# Side-chain swaps in a minibinder against tellurite resistance protein TerB

The target, TerB from Pseudomonadota: MLEWLKTNAAKARETLTTEVAKFKNRTFMEAVANGCALIAAADGVIQSEEKMKMVGFINHSPELKVFSLTDVIKVFTDACAKFEFDFQIGQAEALKTISKIKGKDGEARLLVRVCIAIGGSDGNFDDKEKAACRLICVELGLNPADFEL

The starting binder, 71 residues long: SAAVRRAIKREERRWLILSILLLFSITVPVRENEELSEEEKERERARNRVVVDKLLARADAHLSAFLERNQ

Modelled complex:
């Protein structure tokens, strides 16, 4: 069981955002954005709704339209759009991007922890989300058992 | 109800994803902008942080309002 997620969801978010901020490179950022899209896509139709609500939040934030901040959000929304078009294509493209950090152990392990937190918020980590996290582990050459998957 | 719990999970997930992506937005595009000096990059990162903090506060307020409606 993923006890860490069940008892520490709010603290996990705070810890993960602090740890993610340590790796300021584009390859890691793209891997994280694509991991987020892959976990969100595990639910199917709900993934499209999540994308639309996030885009809507950004569109009501005129500050973002002035800055290049939307570049990072666009990486995520583009990945989501591929899943919406064709799940198998979206998955293959997301895993290809994720694979670029294979061998960077700290980044790869943090990515898996981020994906687990996204899928396991509130302790309800369903089988489809677990399977997606295992797939990411395999792509990165990591052992799912190390993450209780 | 199970439907309400699922909706709460999805709102919290959306917030976590947004938080992570916005934190990258503070630094990654700035780091890669070769037209900026290091001093200009530092100023832009500080400016981006102010914007991101405002956006995260608005998103947190939105999540809190959602949770209150579904209690």
């Amino acid at each position: 069981m993923l006890e860490w997620l069940k008892t520490n969801a709010a603290k996990a978010r705070e810890t993960l955002t602090t740890e993610v901020a340590k790796f300021k490179n584009r390859t890691f950022m793209e891997a994280v954005a694509n991991g987020c899209a892959l976990i969100a896509a595990a639910d199917g139709v709900i993934q499209s709704e999540e994308k639309m609500k996030m885009v809507g939040f950004i569109n009501h934030s005129p500050e973002l339209k002035v800055f290049s901040l939307t570049d990072v959000i666009k990486v995520f929304t583009d990945a989501c759009a591929k899943f919406e078009f064709d799940f198998q294509i979206g998955q293959a493209e997301a895993l290809k991007t994720i694979s670029k950090i294979k061998g960077k152990d700290g980044e790869a392990r943090l990515l898996v922890r981020v994906c687990i937190a996204i899928g396991g918020s509130d302790g309800n980590f369903d089988d489809k989300e677990k399977a997606a996290c295992r797939l990411i582990c395999v792509e990165l050459g990591l052992n799912p058992a190390d993450f209780e998957l | 109800s199970a439907a309400v719990r699922r909706a709460i999970k999805r709102e919290e997930r959306r917030w976590l994803i947004l938080s992570i992506l916005l934190l990258f937005s503070i630094t990654v595009p700035v780091r890669e902008n070769e037209e900026l000096s290091e001093e200009e990059k530092e100023r832009e990162r500080a400016r981006n942080r102010v914007v991101v903090d405002k956006l995260l506060a608005r998103a947190d307020a939105h999540l809190s309002a959602f949770l209150e409606r579904n209690q």

The site on TerB is largely helical, with a nonpolar stretch that includes Phe28, Met54, Phe76 and Ile118, and charged residues such as Arg26, Asp43 and Glu129. The binder lays its first helix along this surface, while its second meets the target around Phe57 and Phe67.

All structures and binding outcomes here are computed, and none is measured. Each mutant is compared with the template, the best design up to that point.

## W15Y

In the model, the W15Y mutant seems to bind about as strongly as the template and is not kept. On the binder's first helix, tryptophan and tyrosine both rest against target Arg13, which suggests that either ring offers the arginine an adequate surface.

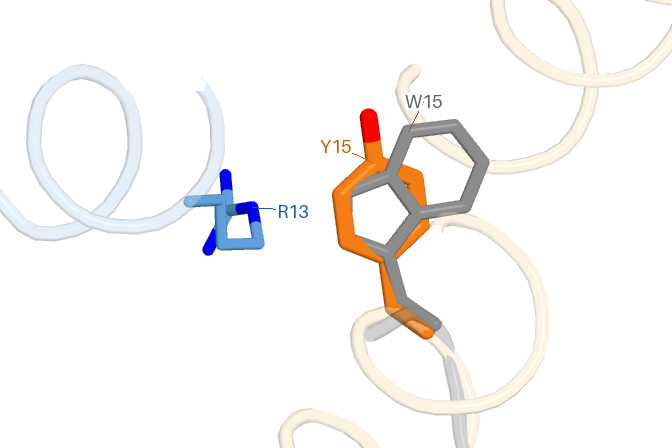
W15Y beside target Arg13, with the old side chain in gray, the new one in orange and the target in blue. Dashes in these pictures mark polar contacts in a single prediction; the text counts only contacts that most of the models share.

## L16M

Relative to the template, L16M is predicted to disfavor complex formation. Binder Leu16, in the first helix, contacts target Arg13, Ala117 and Ile118. Methionine trades Ala117 for Ser121, and the binder's own Arg13 gains a hydrogen bond to the backbone of target Ala40. The flexible methionine may fit less snugly than branched leucine.

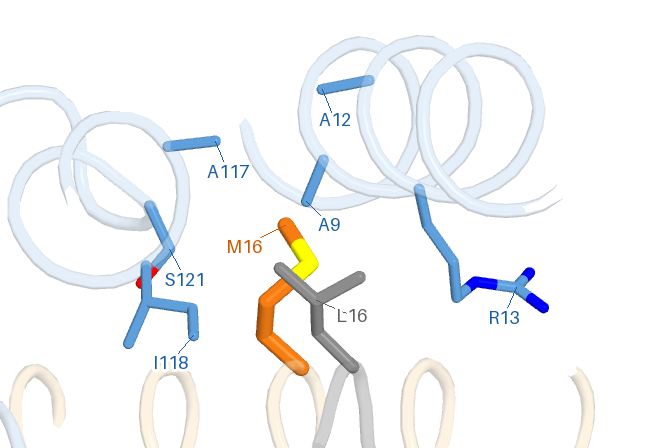
L16M among target Arg13, Ala117, Ile118 and Ser121.

## K9V+I20R

Checked in silico, K9V+I20R looks like a major downgrade, with no reliable bound structure. Both swaps lie in the first helix. Valine cannot reproduce the hydrogen bonds from binder Lys9 to the backbone of target Gly119 and Asn124, or its salt bridge to Glu129. Arginine brings charge to where binder Ile20 grazes target Val32 and Val114. Either change could be responsible.

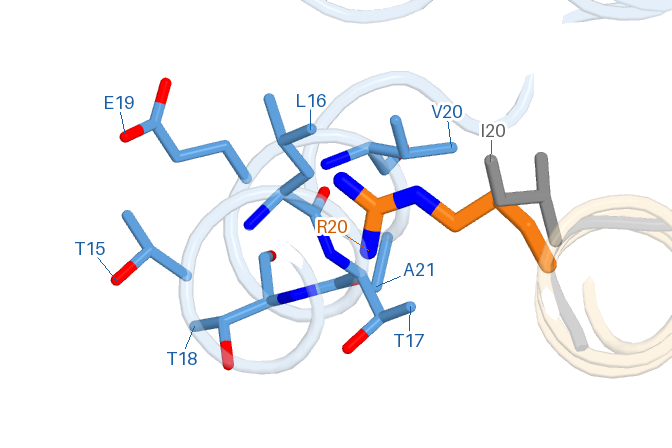
I20R laid onto the template's pose, near target Leu16, Thr17 and Val20.

## R47F+A59D

The effect of R47F+A59D is to lower predicted affinity sharply. In the second helix, binder Arg47 only brushes target Val66, while Ala59 sits against target Phe57. A carboxylate beside that ring is plausibly costly, but the swaps are not separated and the mutant's placement is uncertain.

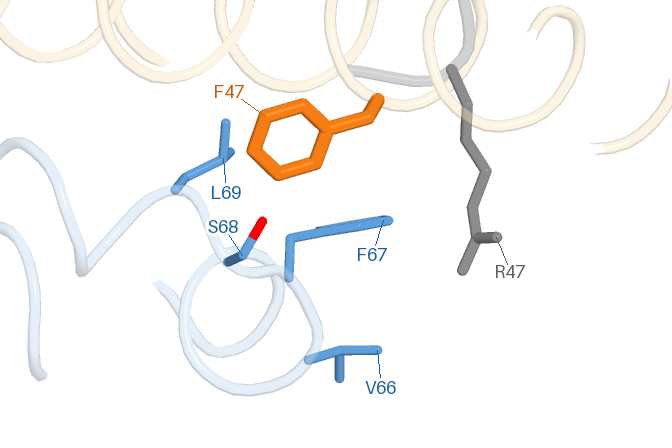
R47F laid onto the template's pose, near target Val66 and Phe67.

## L21W

The L21W mutant is expected to bind far less strongly than the template. Binder Leu21, in the first helix, nests among target Ala33, Val72, Ile73 and Phe76. The mutant has no dependable pose, and a likely reason is that the indole is too large for this nonpolar pocket.

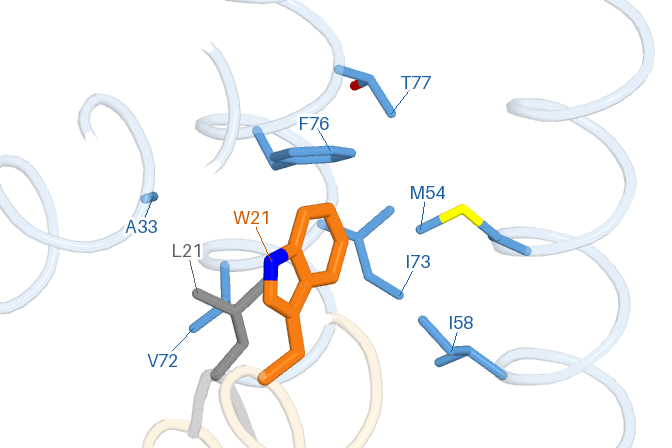
L21W among target Ala33, Val72, Ile73 and Phe76.

## E32L

Relative to the template, E32L strongly disfavors complex formation in the model. Binder Glu32, late in the first helix, lies against target Arg26 and forms a salt bridge with it. Leucine cannot pair with that charge, which may explain why no convincing complex emerges.

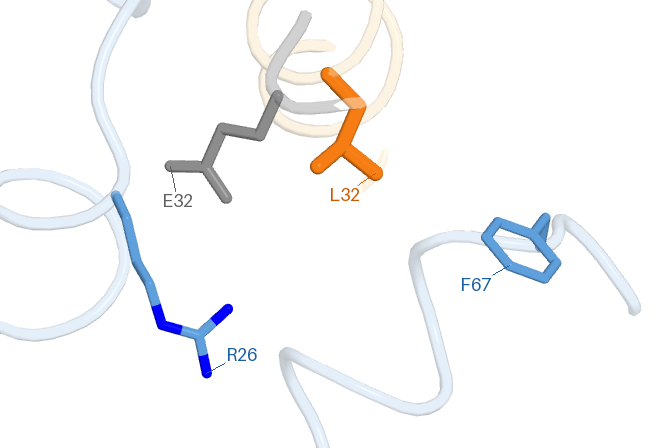
E32L with target Arg26 and Phe67.

## I17V

By computation, I17V looks like a severe downgrade. Binder Ile17 reaches from the first helix to target Cys36, Met54, Phe76 and Ile118. Valine is only a carbon smaller, yet the mutant cannot be placed with confidence, suggesting that this pocket needs to be closely filled.

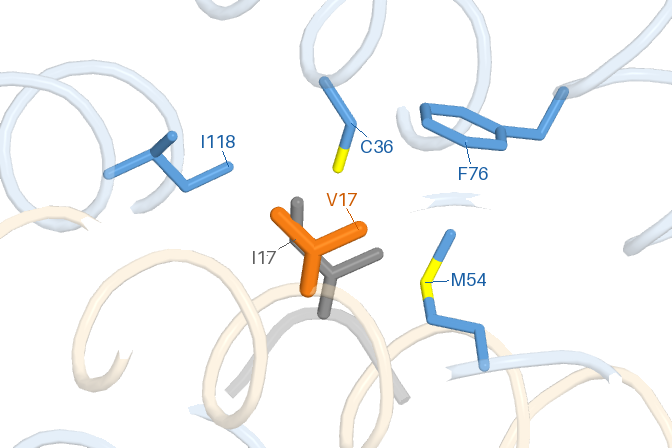
I17V among target Cys36, Met54, Phe76 and Ile118.

## I20L+P29E

Together, I20L+P29E greatly lowers computed affinity and leaves the binding geometry unresolved. In the template's first helix, Ile20 lightly touches target Thr17, Val32 and Val114, and Pro29 rests on target Val72. Glutamate would put charge beside that valine and might alter the helix's shape, although leucine could also contribute.

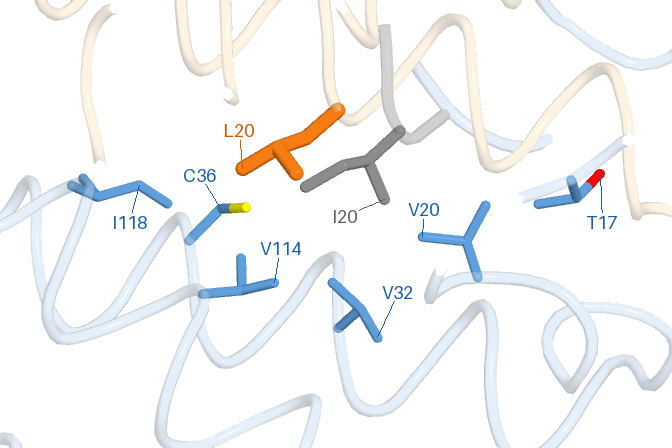
I20L near target Thr17, Val32 and Val114.

## L21Y+I26V

It seems from the model that the L21Y+I26V mutant binds much more weakly than the template, without a well-defined pose. Binder Ile26, in the first helix, has no lasting target contact. Suspicion falls on the bulky tyrosine replacing binder Leu21, in keeping with L21W, though it is not tested alone.

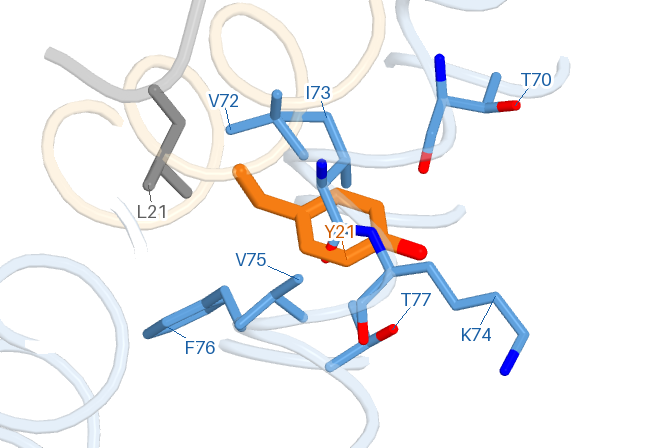
L21Y laid onto the template's pose, near target Val72, Ile73 and Phe76.

## I17Y+F24D

Against the template, I17Y+F24D is predicted to disfavor the complex heavily, and no trustworthy pose results. Binder Phe24, in the first helix, lies among target Val20, Phe28, Met29, Val32 and Val72. Aspartate would bury a charge there, while tyrosine may overfill the pocket of binder Ile17.

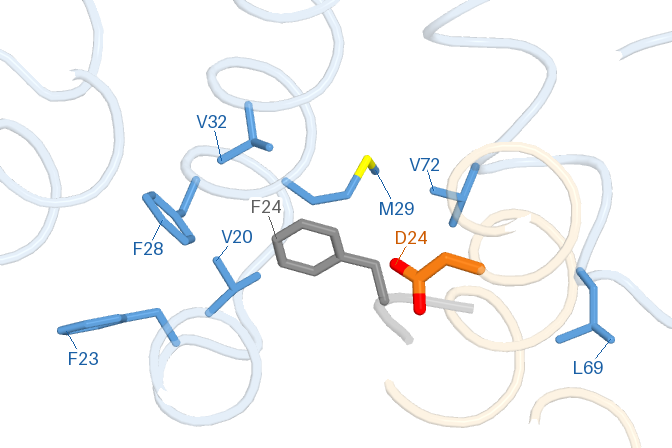
F24D laid onto the template's pose, among target Val20, Phe28, Met29 and Val32.

## E11M+L55F

Tested in silico, E11M+L55F looks like a large step down. Binder Glu11, in the first helix, has no steady partner in this template, whereas Leu55, in the second, fits against target Phe57, Ser61 and Leu64. Phenylalanine may crowd that space, but there is no reliable structure to confirm this.

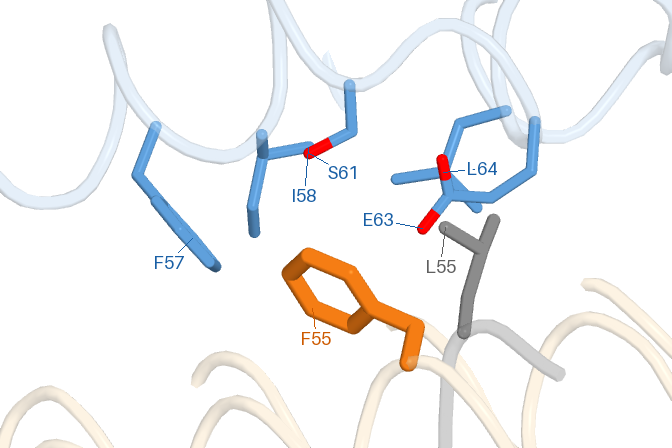
L55F beside target Phe57, Ser61 and Leu64.

## R10Y+L21E

The effect of R10Y+L21E is a steep fall in predicted affinity, with no settled binding mode. Binder Arg10, in the first helix, only skims target Glu50. The likelier cause is the glutamate replacing binder Leu21, which would have to shed water to enter a nonpolar pocket.

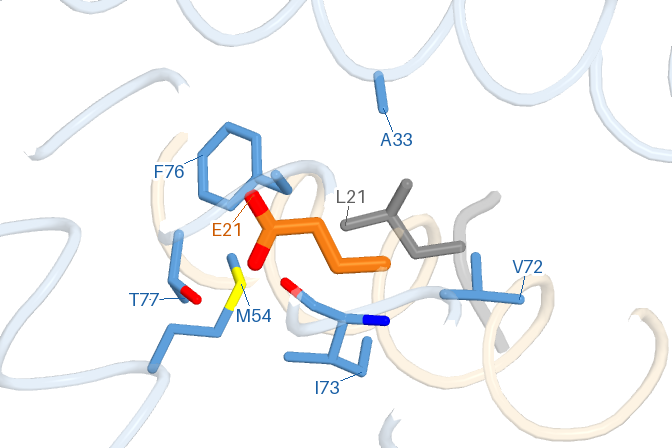
L21E laid onto the template's pose, among target Ala33, Val72, Ile73 and Phe76.

## W15D+R58V

The W15D+R58V mutant is predicted to bind far less strongly than the template, and its pose is uncertain. Binder Arg58, in the second helix, leans on target Phe57 and hydrogen-bonds to Ser61 and the backbone of His60. Valine's side chain cannot make such bonds, and aspartate removes the ring that meets target Arg13. Both losses may matter.

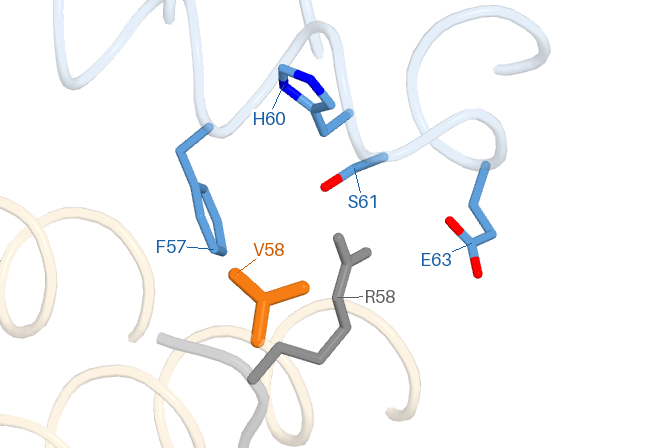
R58V laid onto the template's pose, near target Phe57, His60 and Ser61.

## I17V+R58Q

Relative to the template, I17V+R58Q strongly disfavors the modelled complex, leaving no credible pose. I17V already does this alone, so the shortened side chain at binder position 17 could account for the result. The effect of glutamine in place of binder Arg58 remains unknown.

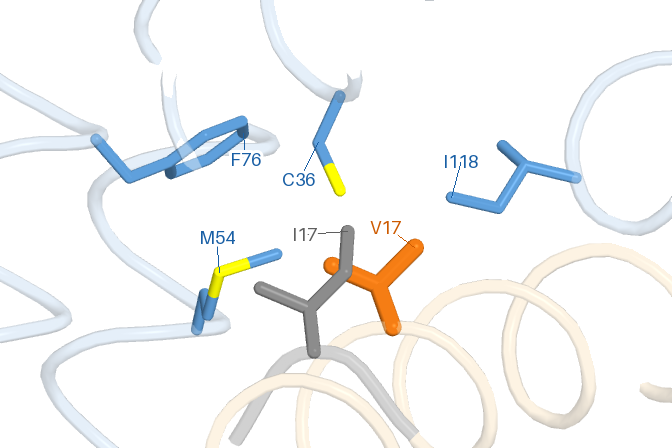
I17V with target Cys36, Met54, Phe76 and Ile118.

## E12L

Checked in silico, E12L looks like a major upgrade, and this mutant becomes the template. Binder Glu12, in the first helix, scarcely reaches target Ser121 and Asp122, whereas leucine settles against both. The swap probably helps by removing a negative charge near the aspartate while adding packing surface.

Elsewhere, binder Trp15 gains contact with target Ala9, binder Ser19 hydrogen-bonds to target Arg13, and binder Val28 meets target Asn25. Binder Leu16 loses touch with target Ala117.

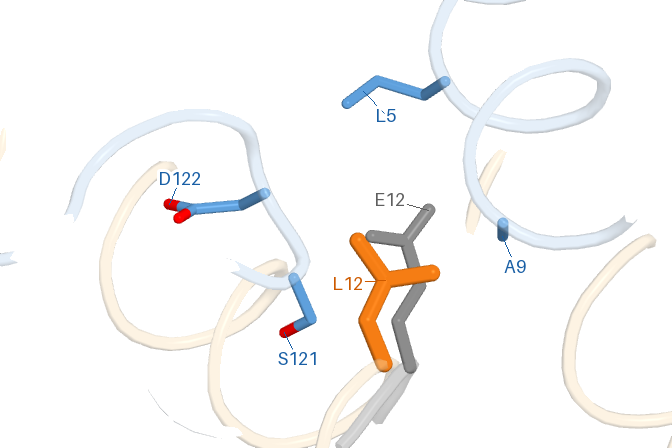
E12L near target Leu5, Ala9, Ser121 and Asp122.

## L23A+N48R

Together, L23A+N48R raises predicted affinity, and both swaps are carried forward. In the first helix, binder Leu23 contacts target Thr17, Val20 and Ala21, of which alanine keeps only Thr17. In the second, binder Asn48 merely brushes target Phe67 and Leu69, while arginine lies against Phe67. Binder Val51 shifts from target Leu64 to Glu63, and binder Arg58 loses its packing against target His60.

Arginine pairs well with aromatic rings and may supply the gain, but neither swap is tested separately.

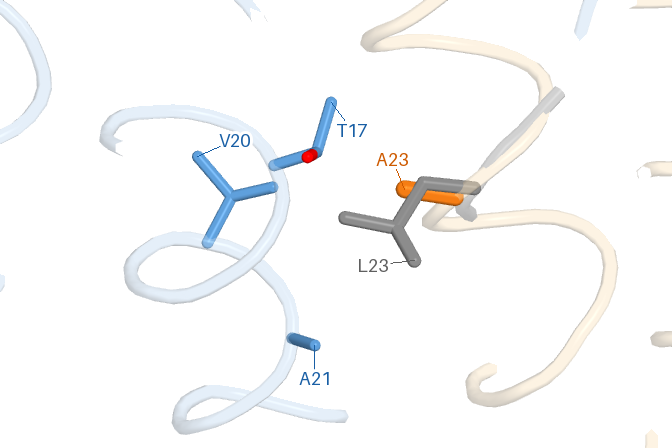
L23A beside target Thr17, Val20 and Ala21.

## R31H+V51M

In the model, the R31H+V51M mutant seems to bind more strongly than the template and takes its place. Binder Arg31, in the first helix, touches target Lys24 and Asn25, and histidine retains Lys24. In the second helix, binder Val51 contacts target Glu63, Phe67 and Leu69, whereas methionine covers Val66 and Phe67. Binder Leu55 also takes over from Arg58 against target Phe57.

Methionine's reach may suit this nonpolar loop, though the credit belongs to the pair.

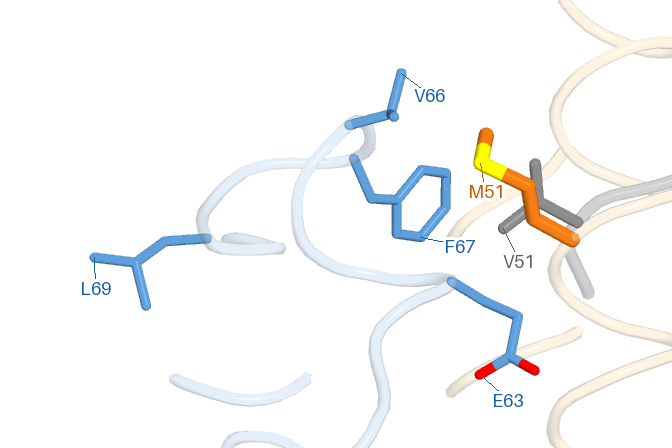
V51M near target Glu63, Val66, Phe67 and Leu69.

## I17L+E68R

Relative to the template, I17L+E68R is expected to disfavor complex formation. Leucine at binder position 17 keeps target Cys36, Met54 and Phe76 but loses Ile118. In the second helix, binder Glu68 forms a salt bridge with target Lys6, while arginine finds no steady partner. Poorer pocket fit and charge reversal could each contribute.

The binder also loses salt bridges to target Glu50 and Lys53 and contact with Ile46. New contacts with target Ala21 and Phe57 apparently do not compensate.

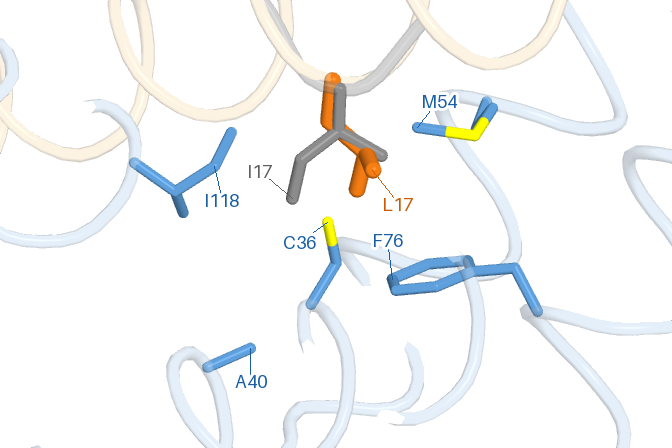
I17L among target Cys36, Met54, Phe76 and Ile118.

## F24W+A59Y

The effect of F24W+A59Y is to lower computed affinity greatly. Tryptophan keeps most partners of binder Phe24 and adds a hydrogen bond to the backbone of target Phe23, but loses target Val72. Tyrosine, like binder Ala59, contacts target Phe57. Binder Arg10 and Val28 lose target Ile46 and Met29, respectively. These modest changes do not fully explain so large a drop, though the added bulk may strain the fit.

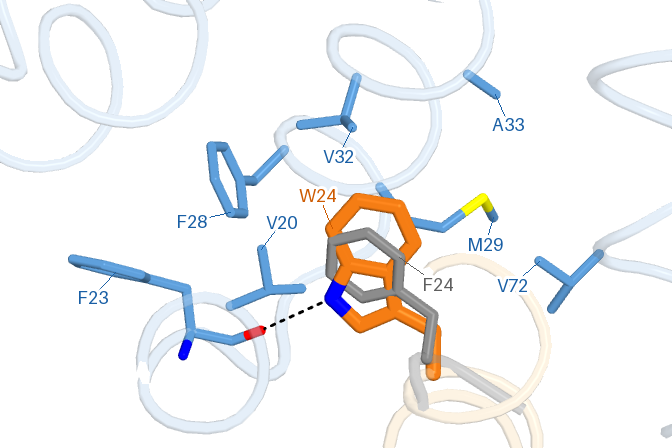
F24W among target Val20, Phe23, Phe28, Met29 and Val72.

## The final template

The best design overall carries E12L+L23A+R31H+N48R+V51M and is predicted to bind far better than the starting binder.

Its sequence: SAAVRRAIKRELRRWLILSILLAFSITVPVHENEELSEEEKERERARRRVMVDKLLARADAHLSAFLERNQ

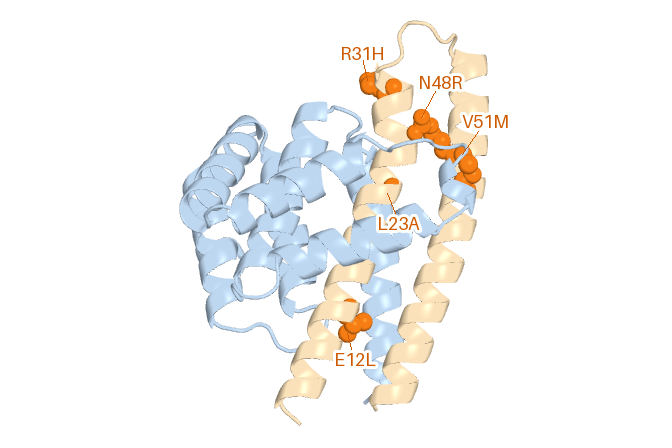
The final complex, with the target in pale blue, the binder in pale orange and the side chains that differ from the start as orange spheres.

## What TerB wants from a binder

The predictions favor closely sized nonpolar side chains along the binder's first helix: Ile17 against target Cys36, Met54, Phe76 and Ile118, Leu21 against target Ala33, Val72 and Ile73, and Phe24 against target Phe28 and Met29. They also favor leucine over glutamate at binder position 12, beside target Asp122. Position 15 accepts either tryptophan or tyrosine.

Around this core, the favored design pairs charges, with binder Glu32 facing target Arg26, binder Lys9 and Arg13 facing target Glu129, and binder Glu68 facing target Lys6. Of these, only Glu32 is tested alone. On the second helix, Leu55 and Ala59 meet target Phe57, Arg58 hydrogen-bonds to target His60 and Ser61, and the long Arg48 and Met51 cover target Phe67. Those last two are favored in combination with binder Ala23 and His31, respectively.

The clearest things to avoid, by these predictions, are shortening binder Ile17, enlarging Leu21 and removing the charge of Glu32. Paired swaps also caution, less firmly, against charge at binder positions 20, 21, 24, 29 and 59, and against extra bulk at 17, 24, 55 and 59.